# Fitting a minibinder to an archaeal helix-turn-helix regulator

How can a small protein cover a surface where oily and aromatic side chains lie among charged ones? Burying the nonpolar groups is favourable, but a polar group that loses its water usually needs a new partner. This is the problem posed by the target here, a helix-turn-helix transcriptional regulator from Archaea, to a 66-residue minibinder that meets it with two helices.

Target sequence: MALSHPSGPRTITRFQVGLGSDWKRGGCAAIIAFEVIGSELKLTVLHGLLSGPKRFNELRVATGMCQSSLAKTLKELEDSGIAERKVHLDRPVAVEYRLSPMGQGLFEMIRDLERWAARWVMEGRTREVTQ

Starting binder: MSEEELEEETREFLVAMGLLLKEHSNAYSALVEGKISPKEARKRLKFLFNQMKKAVKRYKKRIAES

Co-folded model of the target and the binder:
């Protein structure tokens, strides 16, 4: 109860009510998103692809991962539909990795959760105690 | 578990996950910007992901008990 603001003009209460009776649904969605990511290495590679398509060595440098771990992680992300491998046949031949539409959607969901949590913490400090 | 208790547990879980994801993103950015070494980044990114795993496990247990 100390963290709840059930009524009044408090923005913290409005954010809580924004998830309202669907709180369980919101929690389940976050679990599903986390389980789809599945591992810390996958989350790390996801971050590496956020700035746009990258070649293998660019990802290796950006993520700090060894070659075998990166190769395995990229294959898993590709198999799950989160990342895409694109072969450019122009000279020279180049292979790039990018987030698929599914992968972009997953990342946007992550960013929304980050933003929401930040606002919740900030506005939680203004919760009405007197309700 | 009452609806109010479920809401509070879910809110705490979502806030924790959002903050941990932000910290993970911040650690990744520090790695890319050269502010921390790959070794230091690996430790921090792994630690933060493990904290997310703990949060998920705790929350799943709490809602299963309701």
């Amino acid at each position: 109860m100390a963290l709840s603001h059930p009524s009044g003009p408090r923005t913290i209460t409005r954010f809580q009510v924004g998830l309202g009776s669907d709180w369980k649904r919101g929690g389940c969605a976050a679990i599903i998103a986390f389980e789809v990511i599945g591992s810390e290495l996958k989350l790390t590679v996801l971050h590496g692809l956020l700035s746009g398509p990258k070649r293998f060595n660019e990802l290796r440098v950006a993520t700090g991962m060894c070659q075998s771990s990166l190769a395995k992680t990229l294959k898993e992300l590709e198999d799950s539909g989160i990342a895409e491998r694109k072969v450019h046949l122009d000279r020279p031949v180049a292979v790039e990795y990018r987030l698929s539409p599914m992968g972009q959607g997953l990342f946007e969901m992550i960013r929304d959760l980050e933003r929401w949590a930040a606002r919740w913490v900030m506005e939680g400090r203004t919760r009405e105690v007197t309700q | 578990m009452s609806e109010e208790e479920l809401e509070e547990e879910t809110r705490e879980f979502l806030v924790a996950m959002g903050l941990l994801l932000k910290e993970h993103s911040n650690a990744y950015s520090a790695l890319v910007e050269g502010k921390i070494s790959p070794k230091e980044a690996r430790k921090r990114l792994k630690f933060l992901f493990n904290q997310m795993k703990k949060a998920v496990k705790r929350y799943k247990k709490r809602i299963a008990e309701s």

Every structure and outcome below is a computed prediction, and none has been confirmed by experiment. Each step makes one or two mutations in the parent sequence, meaning the best binder so far, and is judged against that parent.

## Step 1: What do E7V and L21H do in the first helix?

Result: The modelled interaction gets much weaker. In the parent sequence, binder E7 hydrogen-bonds to target W23, and binder L21 rests on target I110 and E114. The mutant cannot be placed reliably, so its contacts are unknown. Polar histidine may be a poor match for the leucine's site, but either mutation could be responsible.

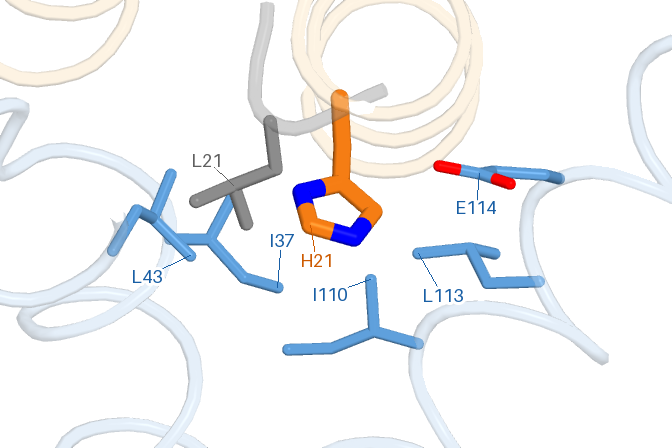
L21H, with the old side chain in gray, the new one in orange, and target residues including I110, L113 and E114 in blue. Throughout, dashed lines are the polar contacts of just the one model drawn; some don't hold up in repeat predictions, and the text doesn't count them.

## Step 2: What happens with H24Y and F49L?

Result: This pair greatly weakens the modelled interaction. Binder H24 had touched target L43 and hydrogen-bonded to H47, while binder F49, in the second helix, covered target F34, S39, E40 and L43. No dependable arrangement emerges for the mutant. Leucine may cover too little of that patch, or tyrosine's hydroxyl may fit poorly.

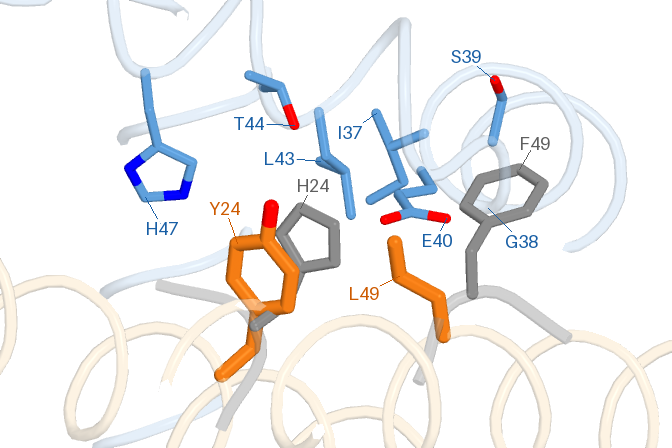
F49L and H24Y, with target S39, E40, L43 and H47.

## Step 3: How does F49W fare alone?

Result: The modelled interaction gets stronger, and F49W enters the parent sequence. Tryptophan keeps the phenylalanine's contacts with target F34, S39, E40 and L43, and also reaches I37 and G38. Its larger ring system probably covers more of this stretch, where a short loop joins two target helices.

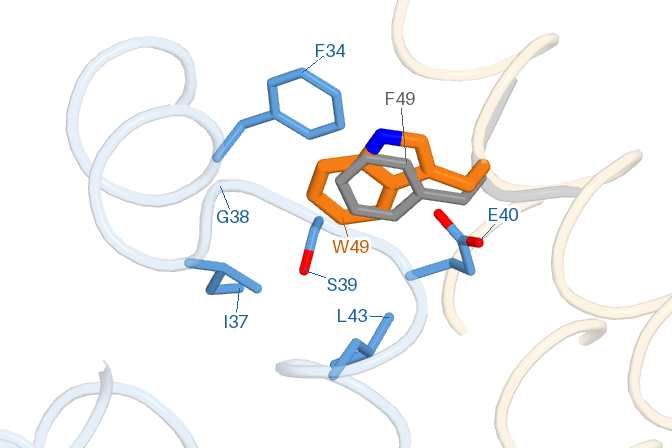
F49W beside target F34, I37, G38, S39, E40 and L43.

## Step 4: What follows from E7K with A30L?

Result: A weaker modelled interaction follows, so neither is kept. In this parent, binder E7 hydrogen-bonds to target Q16 and lies against W23, whereas lysine finds no lasting partner. Binder T10 also loses target W23, and binder F13 loses target A30. The binder's own position 30 makes no stable contact before or after. The early part of the first helix seems to loosen, through either mutation or both.

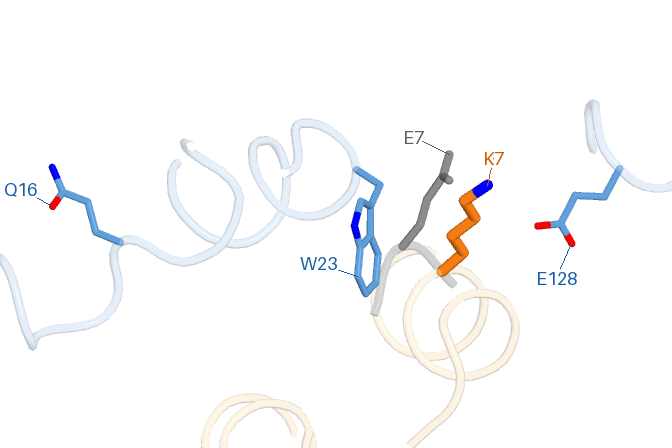
E7K, with target Q16, W23 and E128.

## Step 5: What is the effect of R11E and K22A?

Result: Together they strengthen the modelled interaction, and both are carried forward. Binder R11 lay on target W116 and W120, but close to the like charge of target R10. Glutamate instead forms a salt bridge with target R14. Binder A22 still touches target E114, as the lysine did. Elsewhere, binder E3 meets target W23, and binder S25 gains a hydrogen bond to target R111. Trading repulsion for attraction is a plausible cause, though neither mutation is tested alone.

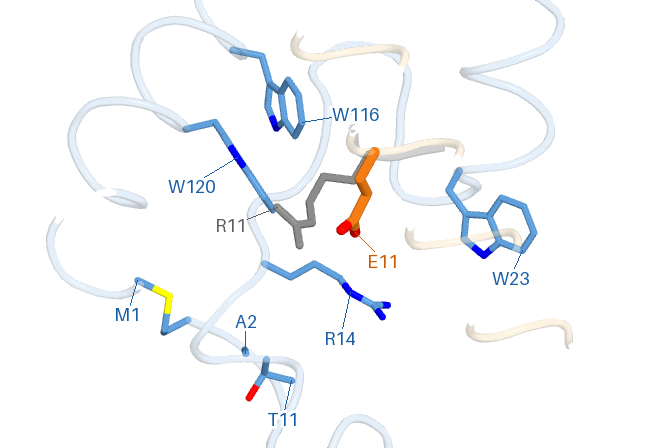
R11E among target R14, W23, W116 and W120.

## Step 6: How does the binder respond to E4R and R42K?

Result: Its modelled interaction becomes weaker. Binder position 4 has no regular partner in either form. Binder R42, in the second helix, made a salt bridge with target E40, touched L41 and hydrogen-bonded to the T63 backbone, while lysine only grazes E40. The bond from binder S25 to target R111 also goes. Charge alone may not replace arginine's broad guanidinium group, which can serve several partners at once.

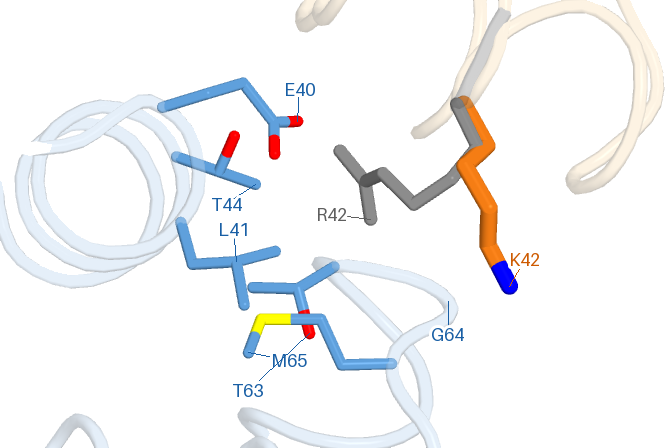
R42K, with target E40, L41 and T63.

## Step 7: What about E4A with E8I?

Result: The modelled interaction stays about the same, and the parent sequence stands. Neither of these first-helix positions holds a steady contact with the target before or after, which may be why removing their charges matters so little.

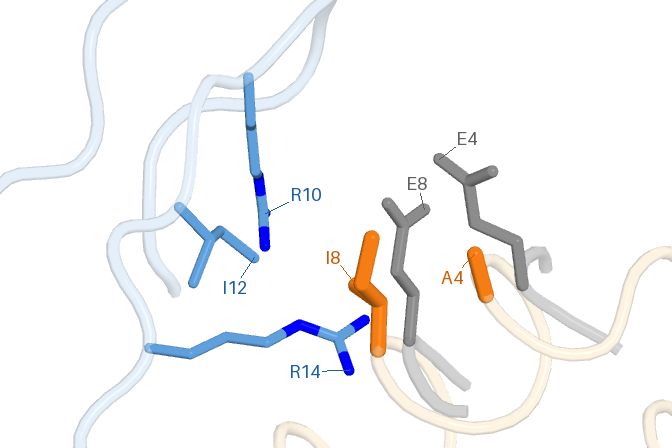
E8I and E4A, with target R10, I12 and R14.

## Step 8: Where do E7D and Y59H lead?

Result: They leave the modelled interaction essentially unchanged and are not adopted. The shorter aspartate loses target W23, as do binder E3, L6 and T10. Late in the second helix, histidine exchanges the tyrosine's packing against target G27 and I31 for a hydrogen bond to the G26 backbone. Either the lost contacts are worth little or the new bond offsets them.

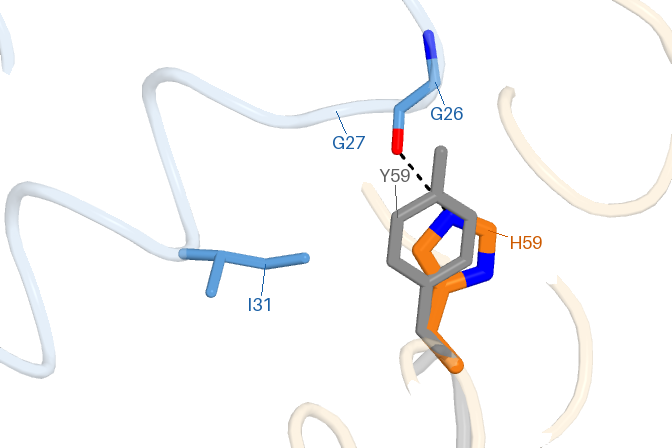
Y59H next to target G26, G27 and I31.

## Step 9: What do two phenylalanines, L6F and L45F, bring?

Result: There is no clear change in the modelled interaction, and the parent sequence remains. Binder position 6 goes from resting on target W23 to brushing K24, while binder position 45 moves from target E40 to T44. Binder E7 leaves target W23 for a salt bridge with K24, and binder E11 shifts its packing from target R14 to W23. The larger rings appear to rearrange contacts without net benefit.

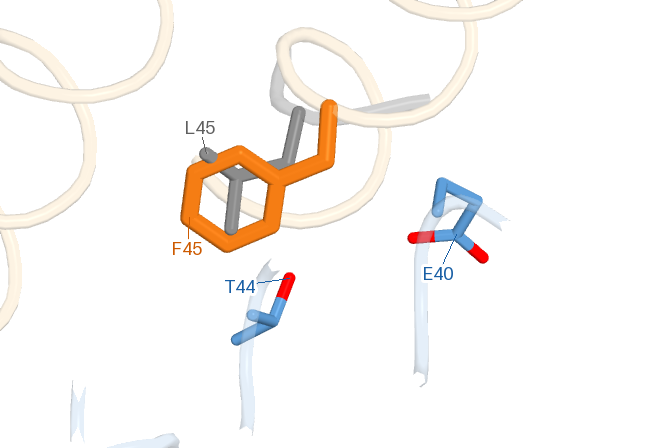
L45F, with target E40 and T44.

## Step 10: How do E7V and Y28S turn out?

Result: The modelled interaction comes out far weaker. Valine at binder position 7 still touches target W23. Binder Y28, however, had spread across target T44, H47, G48 and T63 and hydrogen-bonded to the G48 backbone, and serine retains only H47. Binder S25 switches from target R111 to E114, and binder V32 reaches target A62. Loss of the ring is the likelier cause, although E7V may contribute.

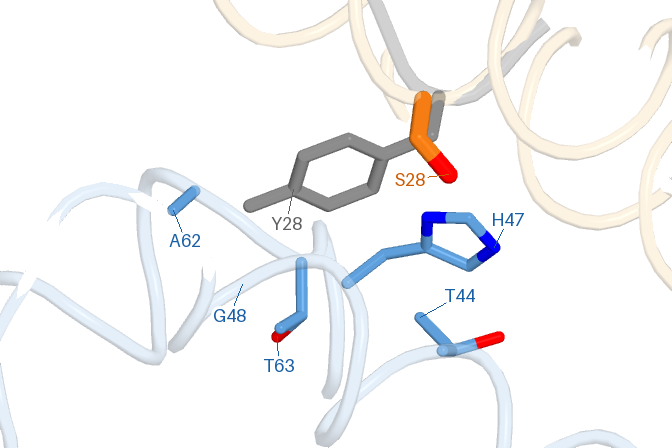
Y28S amid target T44, H47, G48, A62 and T63.

## Step 11: What if E7V is paired with L45M?

Result: The modelled interaction weakens. This time valine has no settled contact, and binder E3, L6 and T10 also come away from target W23. Methionine moves binder position 45 from target E40 to T44. Similar shifts carried no net cost in steps 8 and 9, so the contacts do not fully explain this outcome.

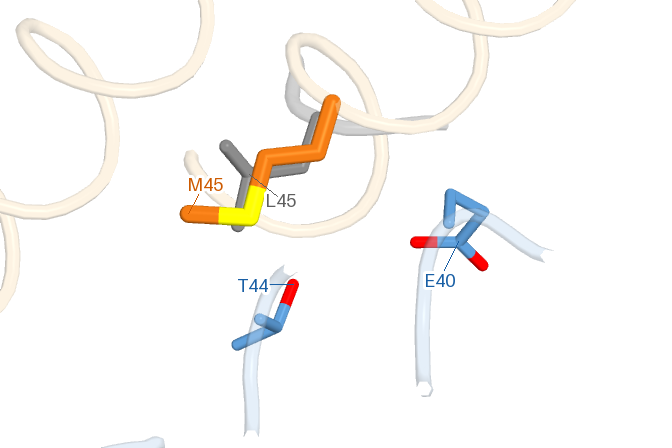
L45M alongside target E40 and T44.

## Step 12: What does E7K do by itself?

Result: The modelled interaction holds roughly level, and the parent sequence keeps E7. Lysine lies against target W23 as glutamate did, suggesting that their shared carbon chain matters more here than charge. Binder E11 stops packing against target R14, and binder S25 loses its bond to target R111, without evident cost. This casts suspicion on A30L in step 4, though the parent was different then.

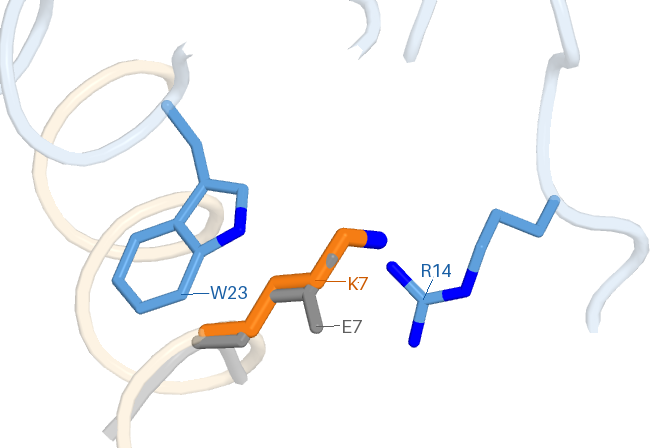
E7K, with target R14 and W23.

## Step 13: What comes of E4D and Y28K?

Result: A large drop in modelled interaction strength. Binder position 4 still has no steady partner. Lysine at binder position 28 keeps only target H47, as serine did. Binder L21 gains target L113, while binder S25 loses target R111. Since both a short and a long replacement accompany heavy losses, tyrosine's flat ring, perhaps with its hydroxyl, seems to be what suits this site.

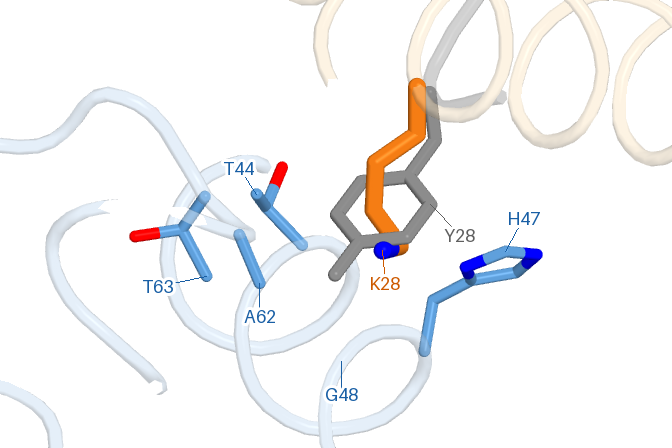
Y28K, with target T44, H47, G48 and T63.

## Step 14: How do L31K and K53V compare with the parent sequence?

Result: They make the modelled interaction much weaker. Lysine keeps the leucine's contact with target T63 and adds a hydrogen bond to the A62 backbone. Valine, in the second helix, still touches target F34. Yet binder Y28 loses target T63, and binder E3 loses target W23. A new charge may disturb the tyrosine's site, but these modest changes hardly account for so large a loss.

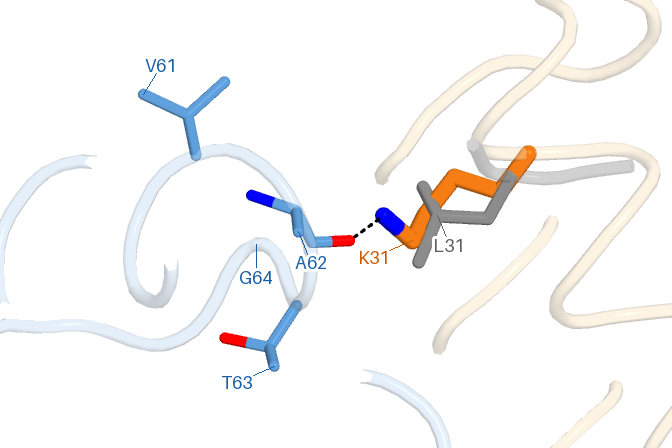
L31K by target V61, A62, T63 and G64.

## Step 15: And L31H on its own?

Result: The modelled interaction gets weaker. Histidine hydrogen-bonds to the backbone of target A62 but gives up the leucine's packing on T63. Packing of binder E3 on target W23 and of binder E11 on target R14 also lapses. Nonpolar contact seems preferable late in the first helix, perhaps because a new hydrogen bond merely replaces one with water.

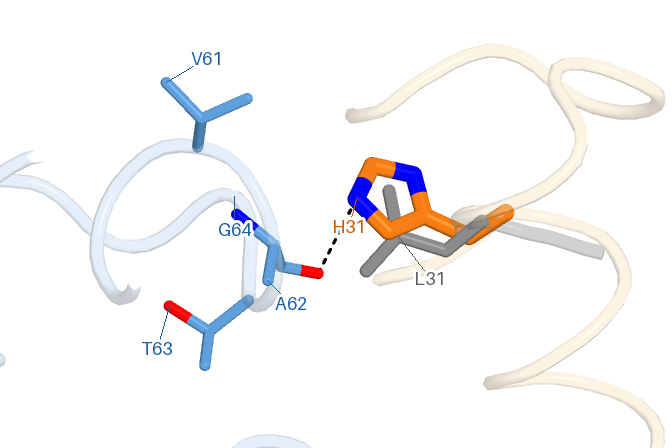
L31H, with target V61, A62, T63 and G64.

## Step 16: What happens with L45E and Y59F?

Result: The modelled interaction weakens sharply. The mutant has no trustworthy placement from which to read contacts. In the parent sequence, binder L45 lies against target E40, so a glutamate there could be repelled. Y59F removes only a hydroxyl from the ring that meets target G27 and I31. It looks the milder change, but its share is unknown.

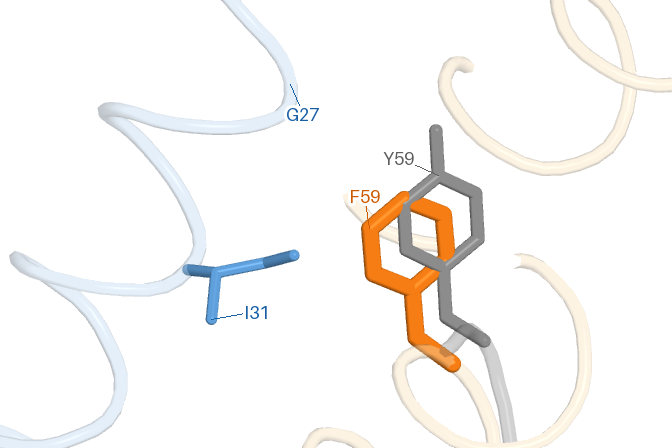
Y59F, with target G27 and I31.

## Step 17: What is the outcome of V15E with L21F?

Result: The modelled interaction is about as strong as before, and neither mutation is retained. Phenylalanine keeps target I110 and E114 and adds I37, L43 and L113. Binder V15 had touched target W116 and W120, whereas glutamate keeps only W120, hydrogen-bonding to it. Binder Y28 and V32 also reach target A62. Better filling at position 21 may be cancelled by a charge beside the tryptophans, or both mutations may be neutral.

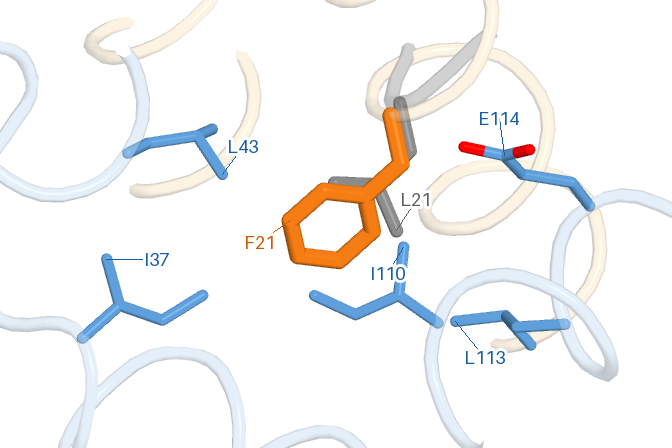
L21F among target I37, L43, I110, L113 and E114.

## Step 18: What do M17L and H24F do?

Result: The modelled interaction grows stronger, and both join the parent sequence. Binder H24 touched only target L43 in the parent, while phenylalanine spans E40, L43, T44 and H47. Binder position 17 turns from target F34 to L113, and binder S25 gains hydrogen bonds to target H47 and E114. Fuller nonpolar packing in the middle of the interface is a likely reason, though the two mutations cannot be separated.

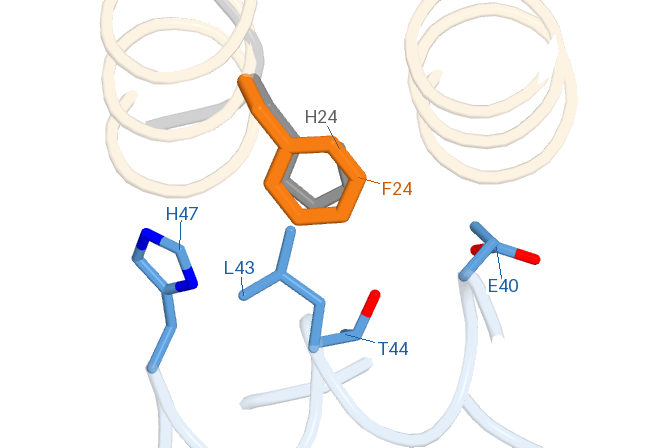
H24F, with target E40, L43, T44 and H47.

## Which design comes out best?

The design from step 18 is the best overall. It carries R11E, M17L, K22A, H24F and F49W, its interface is predicted with confidence, and its modelled interaction is much stronger than that of the starting binder.

Final binder: MSEEELEEETEEFLVALGLLLAEFSNAYSALVEGKISPKEARKRLKFLWNQMKKAVKRYKKRIAES

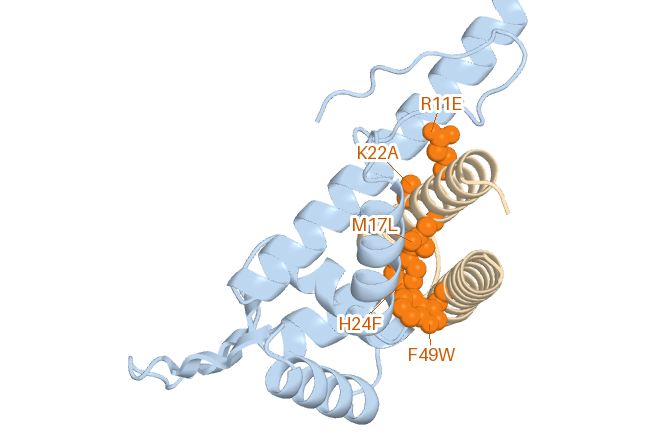
The whole final complex, with the target in pale blue, the binder in pale orange and side chains that differ from the start as orange spheres.

## What does this target want from a binder?

The predictions favor an aromatic centre: binder W49 over the target stretch from F34 to L43, binder F24 against target L43, T44 and H47, and binder Y28 beside target H47 and G48. Only the tryptophan's benefit is shown by a lone mutation.

Around these rings they favor nonpolar side chains. Binder L14, V15, L17, L19 and L21 line the target helix from I110 to V121. Binder F13, M52, V56 and Y59 cover the region of target I31 and F34, and binder L31 meets target T63.

Polar residues appear most useful where they have matching partners. Binder E11 sits by target R14, binder R42 and K60 pair with target E40 and E35 respectively, and binder S25 hydrogen-bonds to target H47, R111 and E114.

The predictions argue against polar residues at binder position 31 and, on the evidence of paired mutations, against removing the ring at 28, shrinking 49, replacing arginine at 42, or placing histidine at 21 or an acid at 45. Binder positions 4, 7 and 8 tolerate some change, although every pair containing E7V weakens the modelled interaction.